Engineer: What surface does the binder cover on this Bacteroides Fic family protein?

Analyst: It starts out across a helix near the target's N-terminus, the loop after it and the end of a neighbouring helix, with an edge reaching the C-terminus. Nothing here is measured: all structures and outcomes are computed predictions.

Engineer: The target sequence is: MVEKEHLSTTQVENLIAVIGENTYSVTEMMEKLQLNNRRYFTKEYLKIAVTEGQVEPIYPESPNHPRQKYRLTDKGKGLLQ

The starting binder, a 72-residue minibinder, is: SSEARRILRMLLRAIREAREGTASIEDLEREKKRIKRLIKKHPINPQFGIALKANLEELEKAIKEFKKRLAQ

Predicted structure:
């Protein structure tokens, strides 16, 4: 239980660190993290970070927008301070 | 680790400074070299190391773009 929670926190921390000062698509984030399983990335990295308010989509009202990208929120940036 | 986070913060600051043009090219190149040395010196979790490498590439890109703006 604790180790699984630690791994999820580490994965989200790594995503936040990769995004930094940029705005990235899912494909770009996965490329930078060297991941190739989109379902796994979405479930274990992106959805957690978005749910925790650390990452946000640039088109929030269009979840499947073909040009959707993600950036850090102020909360996400605070985790890097 | 706290050292890895510190290195990341140095990277992100340098990227901002390059994009905003608030540091000289000479200072940015010096800071980049220093950051590369710190990454080599400190053991860093491999997955966090991936993030540091990605941001080092962004710093290189930001410096290149800054040089282009100065040439205009």
């Amino acid at each position: 239980m604790v180790e699984k929670e630690h791994l999820s926190t580490t994965q989200v921390e790594n995503l936040i660190a990769v995004i930094g000062e940029n705005t990235y698509s899912v494909t770009e984030m996965m490329e930078k993290l060297q991941l190739n399983n989109r379902r796994y990335f979405t479930k274990e990295y992106l959805k957690i970070a978005v749910t925790e308010g650390q990452v946000e989509p640039i088109y929030p009202e269009s979840p499947n927008h073909p040009r959707q990208k993600y950036r850090l929120t102020d909360k996400g940036k605070g985790l890097l301070q | 680790s706290s050292e890895a986070r510190r290195i990341l913060r140095m990277l992100l600051r340098a990227i901002r400074e390059a994009r905003e043009g608030t540091a000289s090219i000479e200072d940015l190149e010096r800071e980049k070299k220093r950051i590369k040395r710190l990454i080599k010196k400190h053991p860093i979790n491999p997955q966090f190391g991936i993030a540091l490498k990605a941001n080092l590439e962004e710093l290189e890109k930001a410096i290149k773009e800054f040089k282009k703006r100065l040439a205009q």

The first candidate carries L8M, E57R and E58R. Binder L8 rests on target A17, E57 forms a salt bridge with target K32, and E58 touches target N22 and hydrogen-bonds to Y24. Would dropping it mean missing a better binder?

Analyst: No, predicted binding declines sharply, and no reliable pose emerges. Arginines near the target's K32 could replace attraction with repulsion, though the mutations aren't tested separately.

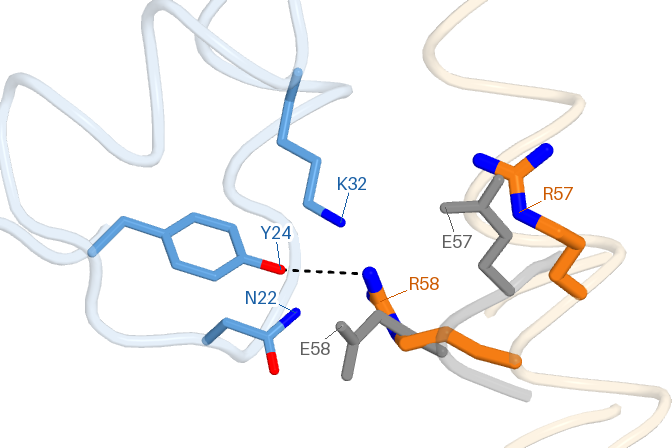
E57R and E58R near target N22, Y24 and K32, with old side chains gray, new ones orange and target residues blue. Dashes in these pictures mark polar contacts in a single prediction; the discussion ignores those that don't recur across predictions.

Engineer: Binder R19 hydrogen-bonds to the target's N22 and E21 backbone. Which way does R19Q shift affinity?

Analyst: Likely downward, with the binder's placement uncertain. Glutamine is shorter and uncharged, so it may serve this acidic loop less well.

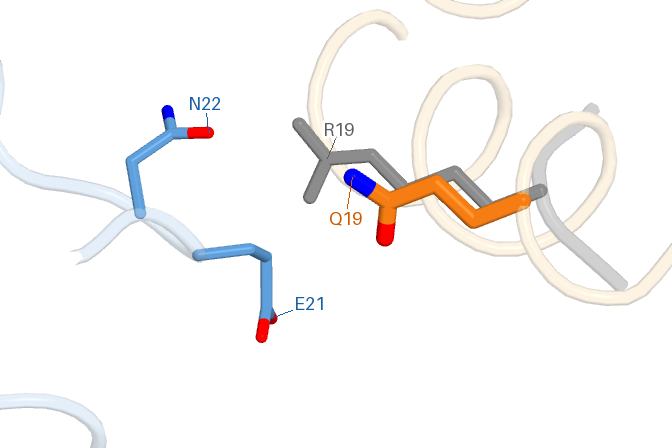
R19Q beside target E21 and N22.

Engineer: Take R19Q together with Q47R, where the binder's glutamine only grazes target N14 and Y45. How well does that bind?

Analyst: Probably far less well than the start, and it has no dependable pose. The decline exceeds that of R19Q alone, suggesting that a long, charged side chain at 47 adds a cost here.

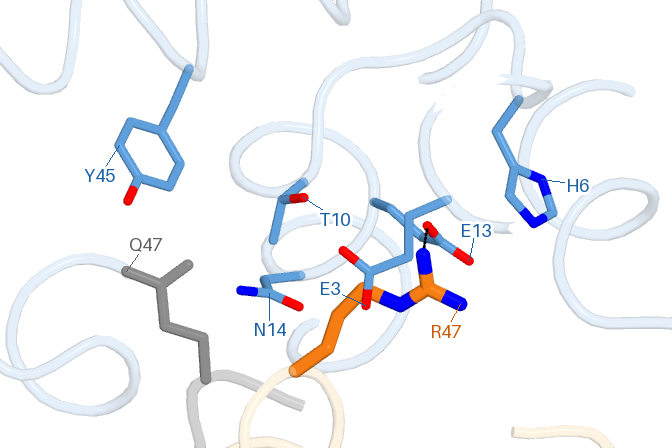
Q47R with target residues including E13, N14 and Y45.

Engineer: Binder R5 pairs with target E13 and bonds to the L79 backbone, R16 pairs with target E21, and A51 sits against target A17 and V18. Should R5K, R16Y and A51S together improve things?

Analyst: No, expect a decline. The complex isn't resolved with confidence. Tyrosine cannot form a salt bridge and serine brings a hydroxyl to a nonpolar spot, but I can't apportion the loss.

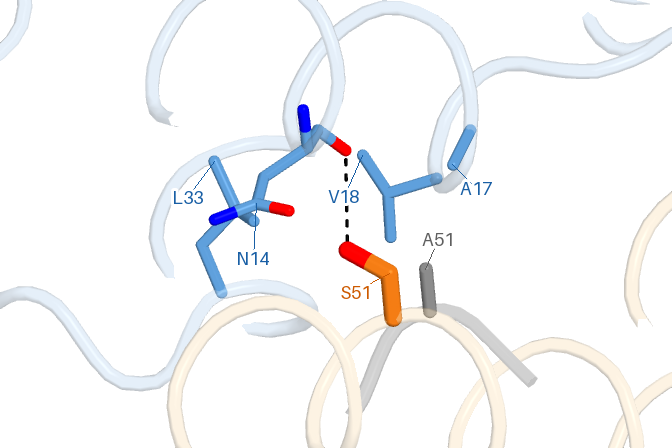
A51S among target N14, A17, V18 and L33.

Engineer: Binder L12 lies over target G20 and E21. Is binding preserved with L12A?

Analyst: No, it's predicted to be reduced, with no settled placement. Alanine is probably too short to cover the surface exposed at the target's glycine.

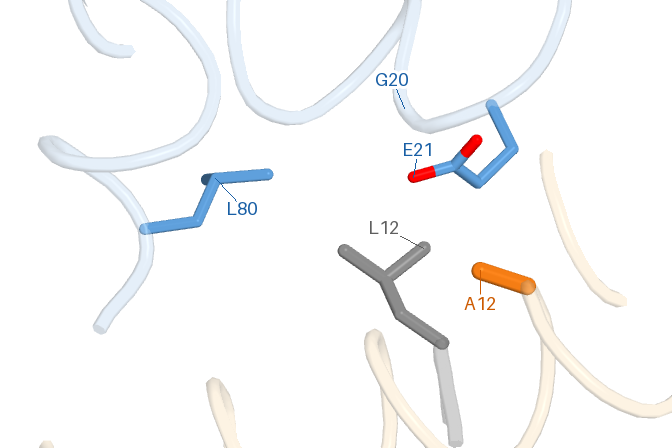
L12A near target G20, E21 and L80.

Engineer: Binder A54 touches target K32, and E58 meets target N22 and Y24. Is A54E with E58Y a gain-of-binding variant?

Analyst: No, it shows a large predicted loss and no trustworthy pose. Glutamate near lysine sounds favorable, but both replacements are larger and may crowd this edge. We still have the starting design as the current lead.

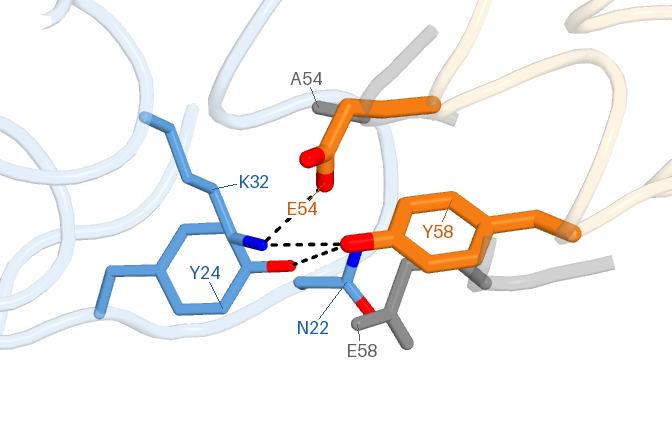
A54E and E58Y beside target N22, Y24 and K32.

Engineer: Binder N55 hydrogen-bonds to the backbone of target A17. If I drop N55Q, do I miss a better binder?

Analyst: Yes, keep it; it's predicted to bind better and becomes the current lead. Q55 bonds to the target backbone at both A17 and V18. The extra methylene probably helps its amide reach the carbonyls exposed at the helix end.

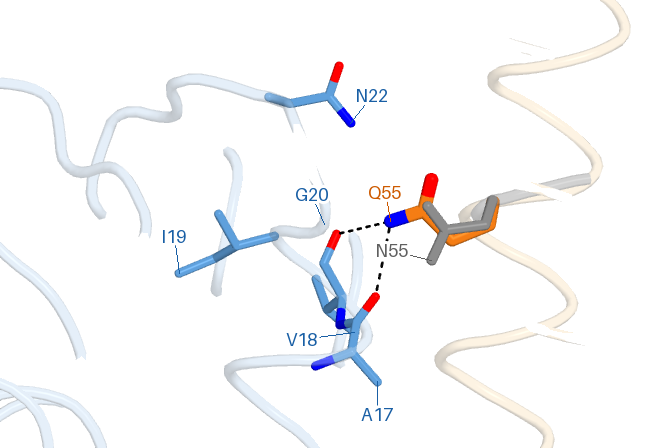
N55Q near target A17, V18 and G20.

Engineer: Next are I50A and Q55P. Binder I50 contacts target L33 and Q34, and Q55 makes those backbone bonds. Where does affinity go?

Analyst: Likely far downward, and the docking becomes unreliable. Proline removes the amide and could distort the binder's third helix, while alanine gives up nonpolar bulk. Either could contribute.

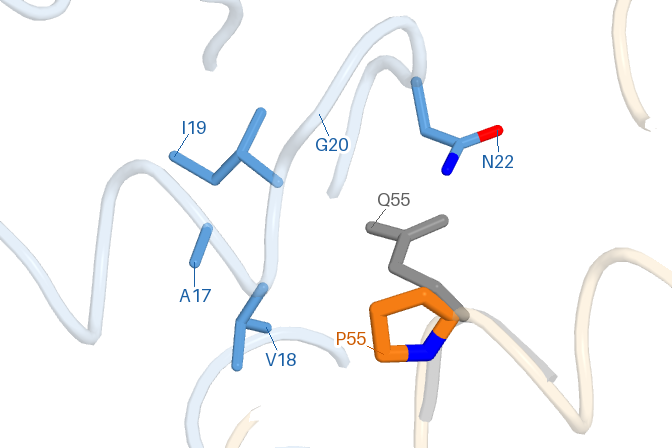
Q55P laid onto the earlier design's pose, near target A17, V18 and G20.

Engineer: In the current lead, binder R16 pairs with target E21, while E58 bonds to target Y24 and pairs with K32. How does it bind after R16E and E58V?

Analyst: Probably much less well, with no convincing arrangement of the chains. R16E would bring like charges together, and valine cannot make E58's polar contacts.

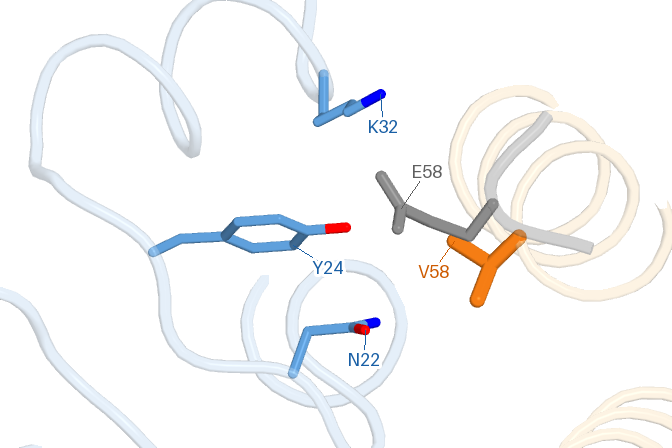
E58V beside target N22, Y24 and K32.

Engineer: Binder Q47 now hydrogen-bonds to target N14, and A54 touches target K32. Should we expect improvement from Q47S with A54V?

Analyst: Yes, a large improvement is expected, and both mutations enter the current lead. S47 only brushes target N14, while V54 stays against K32. Binder L12 gains contact with target E21, R19 bonds to that residue's backbone, and Q55 bonds to target N22, although I50 leaves target L33. Valine may fit the lysine's hydrocarbon stem better and help seat the binder, but neither mutation is isolated.

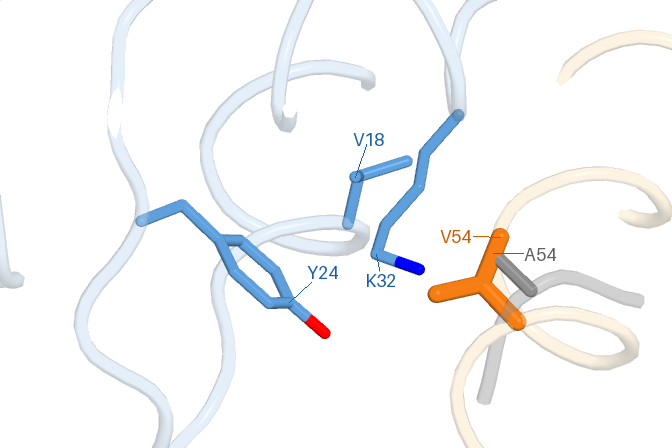
A54V near target V18, Y24 and K32.

Engineer: Binder R9 bonds to the target's L80 backbone and touches Q81, I50 skims target K32 and Q34, and V54 rests on K32. Is binding preserved with R9E, I50V and V54A?

Analyst: No, it's greatly reduced in the prediction. E9 hardly reaches target L80 and Q81, though V50 meets L33 and Q34 and A54 still touches K32. The contacts just gained by binder L12, R19 and Q55 disappear. That fits a seating role for V54, but losing R9's hydrogen bond could also matter.

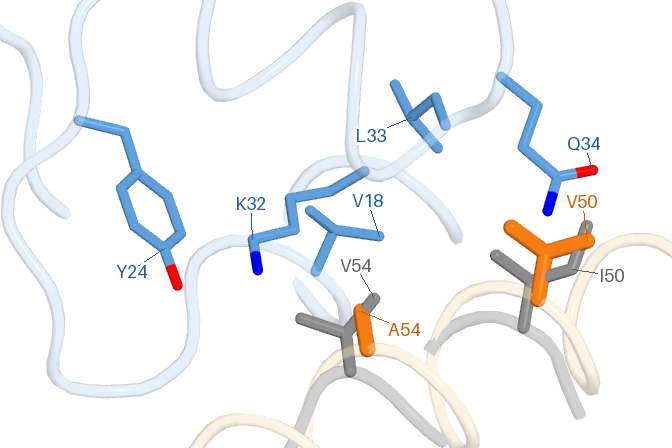
I50V and V54A with target V18, Y24, K32, L33 and Q34.

Engineer: Binder L12 still covers target G20 and E21. Does L12Q count as a gain of binding?

Analyst: No, the computed loss is large. Q12 keeps contact with target E21 but leaves G20. In this pose, a polar amide seems a poor substitute for leucine's nonpolar tip.

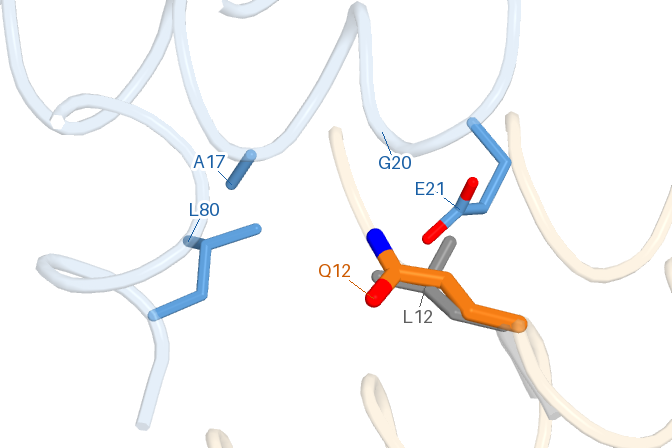
L12Q near target A17, G20, E21 and L80.

Engineer: Now pair L12Q, at that same site, with N45A, in a binder loop position that has no consistent target contact. Would I miss a better binder by dropping it?

Analyst: No, predicted binding falls far below the current lead. Q12 touches both target G20 and E21, and A45 stays unengaged. The contacts don't explain the decline, though it echoes L12Q alone.

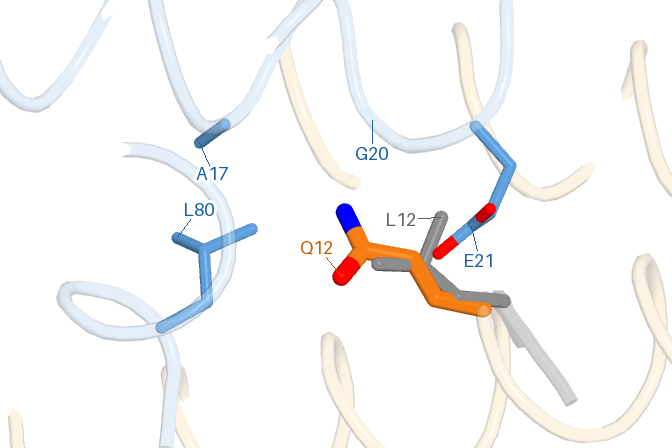
L12Q, in the candidate with N45A, near target G20, E21 and L80.

Engineer: Consider L12A, A51P and E58D. Binder L12 covers target G20 and E21, A51 meets target A17 and V18, and E58 contacts target N22 and Y24. Which direction does affinity take?

Analyst: Likely steeply downward, without a credible pose. L12A was unfavorable earlier, proline may disturb the helix, and aspartate shortens the reach toward target Y24.

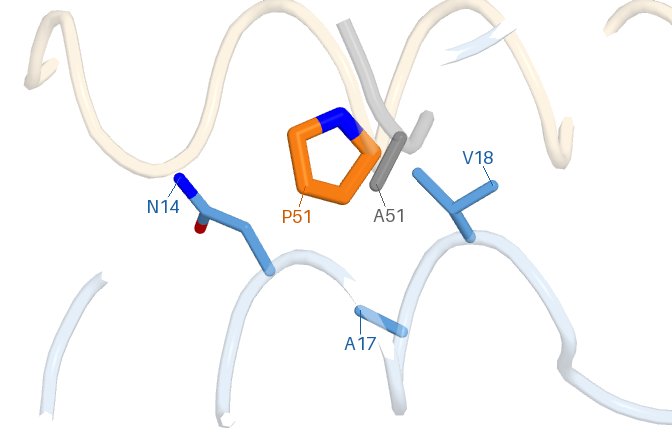
A51P beside target N14, A17 and V18.

Engineer: Next come L12Q, N45A and Q55M. Binder L12 lies on target G20 and E21, N45 is unengaged, and Q55 bonds to target N22 and the A17 and V18 backbone. How well does this one bind?

Analyst: Probably far better, and it becomes the current lead with all three mutations. The pose shifts: M55 rests on target A17, Q12 moves to target L80, and A45 makes a backbone-to-backbone hydrogen bond with target L7 while touching S8. Binder S1 bonds backbone to backbone with target S8, and E3 meets target L7. Binder R5 trades its bond to target L79 for packing, L8 leaves target L80, and R19 loses its bond to the E21 backbone.

Only Q55M separates this from the L12Q and N45A candidate, so it makes the difference in that background. Replacing directional hydrogen bonds with flexible nonpolar contact may free the binder to engage the target's N-terminal loop. Whether Q55M would help alone is unknown.

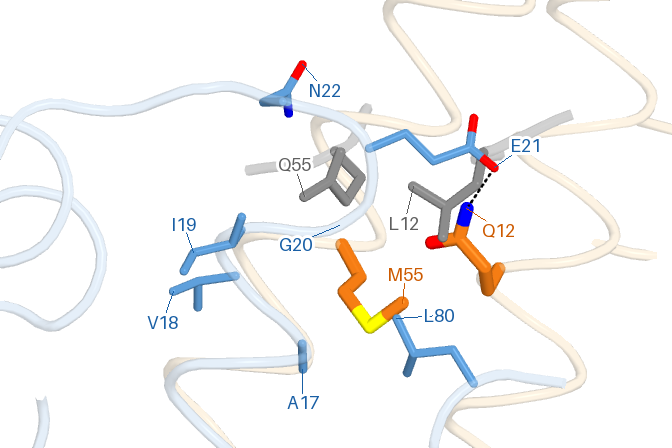
Q55M and L12Q with target residues including A17, V18, G20, E21 and L80.

Engineer: Binder E3 now touches target L7, while R5 pairs with target E13 and lies against L79. Would E3D with R5P improve the binder?

Analyst: No, expect a large decline and an ill-defined pose. Proline removes the salt bridge and may unsettle the first helix, while aspartate offers target L7 less hydrocarbon.

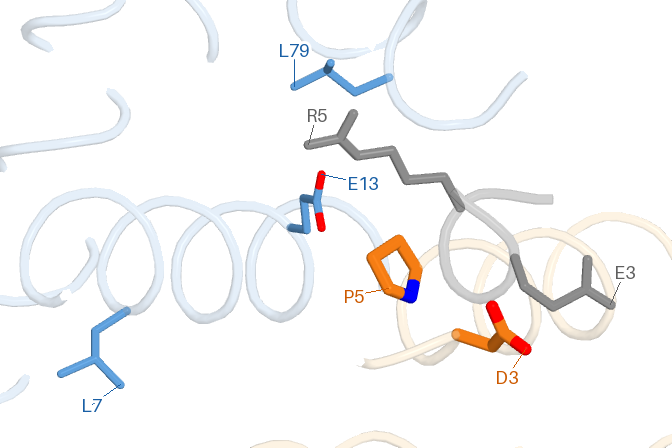
R5P and E3D near target L7, E13 and L79.

Engineer: Binder R16 still pairs with target E21. Does R16K preserve binding?

Analyst: No, it's predicted to weaken. K16 holds no lasting contact. Binder L8 and R9 gain packing and a backbone bond, respectively, at target L80, but R5 leaves target L79. Charge alone seems insufficient; arginine's reach and broad guanidinium group probably hold the glutamate better.

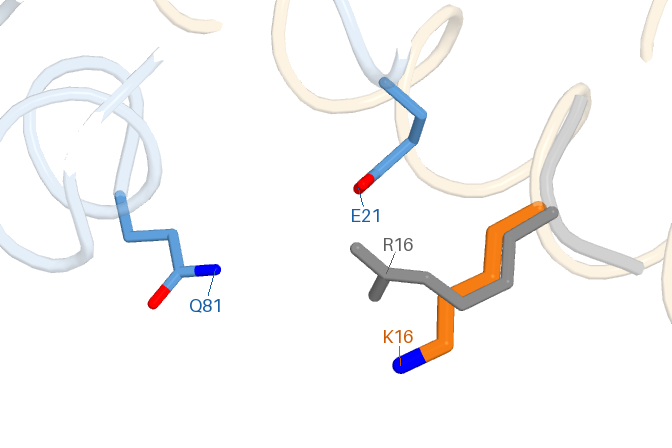
R16K with target E21 and Q81.

Engineer: Binder R9 contacts target L80 and Q81, R16 pairs with target E21, and F48 lies along target L7, S8 and T9. Do R9K, R16Q and F48I make a gain-of-binding variant?

Analyst: No, predicted binding drops heavily, and the placement is doubtful. Glutamine gives up the salt bridge and isoleucine lacks the broad aromatic face, though their shares can't be separated from R9K's.

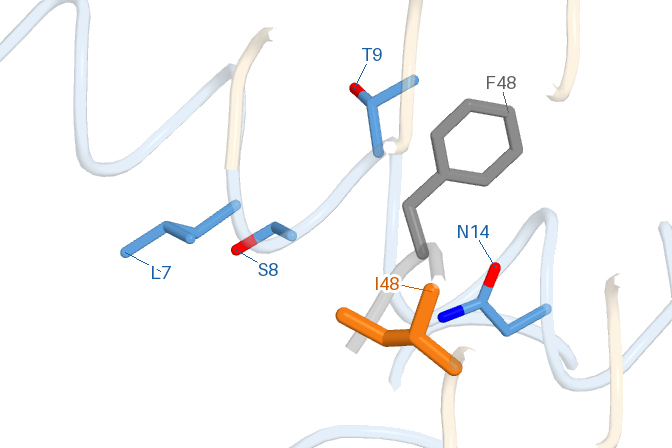
F48I near target L7, S8, T9 and N14.

Engineer: Which design comes out best overall?

Analyst: The one carrying L12Q, N45A, Q47S, A54V and N55M relative to the start. It's predicted to bind far better, with a confidently modelled interface.

Its sequence is: SSEARRILRMLQRAIREAREGTASIEDLEREKKRIKRLIKKHPIAPSFGIALKVMLEELEKAIKEFKKRLAQ

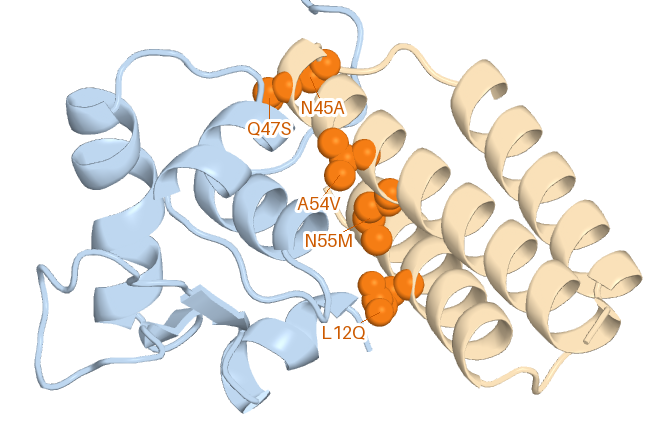
The final complex, with the target pale blue, the binder pale orange and side chains that differ from the start as orange spheres.

Engineer: So what does this target want from a binder?

Analyst: The predictions favor a nonpolar center, with binder L8 and M55 on target A17, V54 on target V18 and K32, and I50 on target L33 and Q34. Small residues sit at target N14, where binder A51 packs and S47 hydrogen-bonds. Around this center, they favor arginines: binder R5 for target E13, R16 and R19 for target E21, and R9 along target L80 and Q81. The target's N-terminal loop takes backbone bonds from binder S1, P43 and A45, with aromatic F48 lying across it.

They disfavor shortening or neutralizing the arginines at 16 and 19. Helix prolines, acids at 9 or 16, and replacements for E58 also fare poorly, though only in combinations. Position 12 depends on context: leucine is favored over target G20 in the earlier pose, and glutamine succeeds only alongside A45 and M55, where it faces target L80.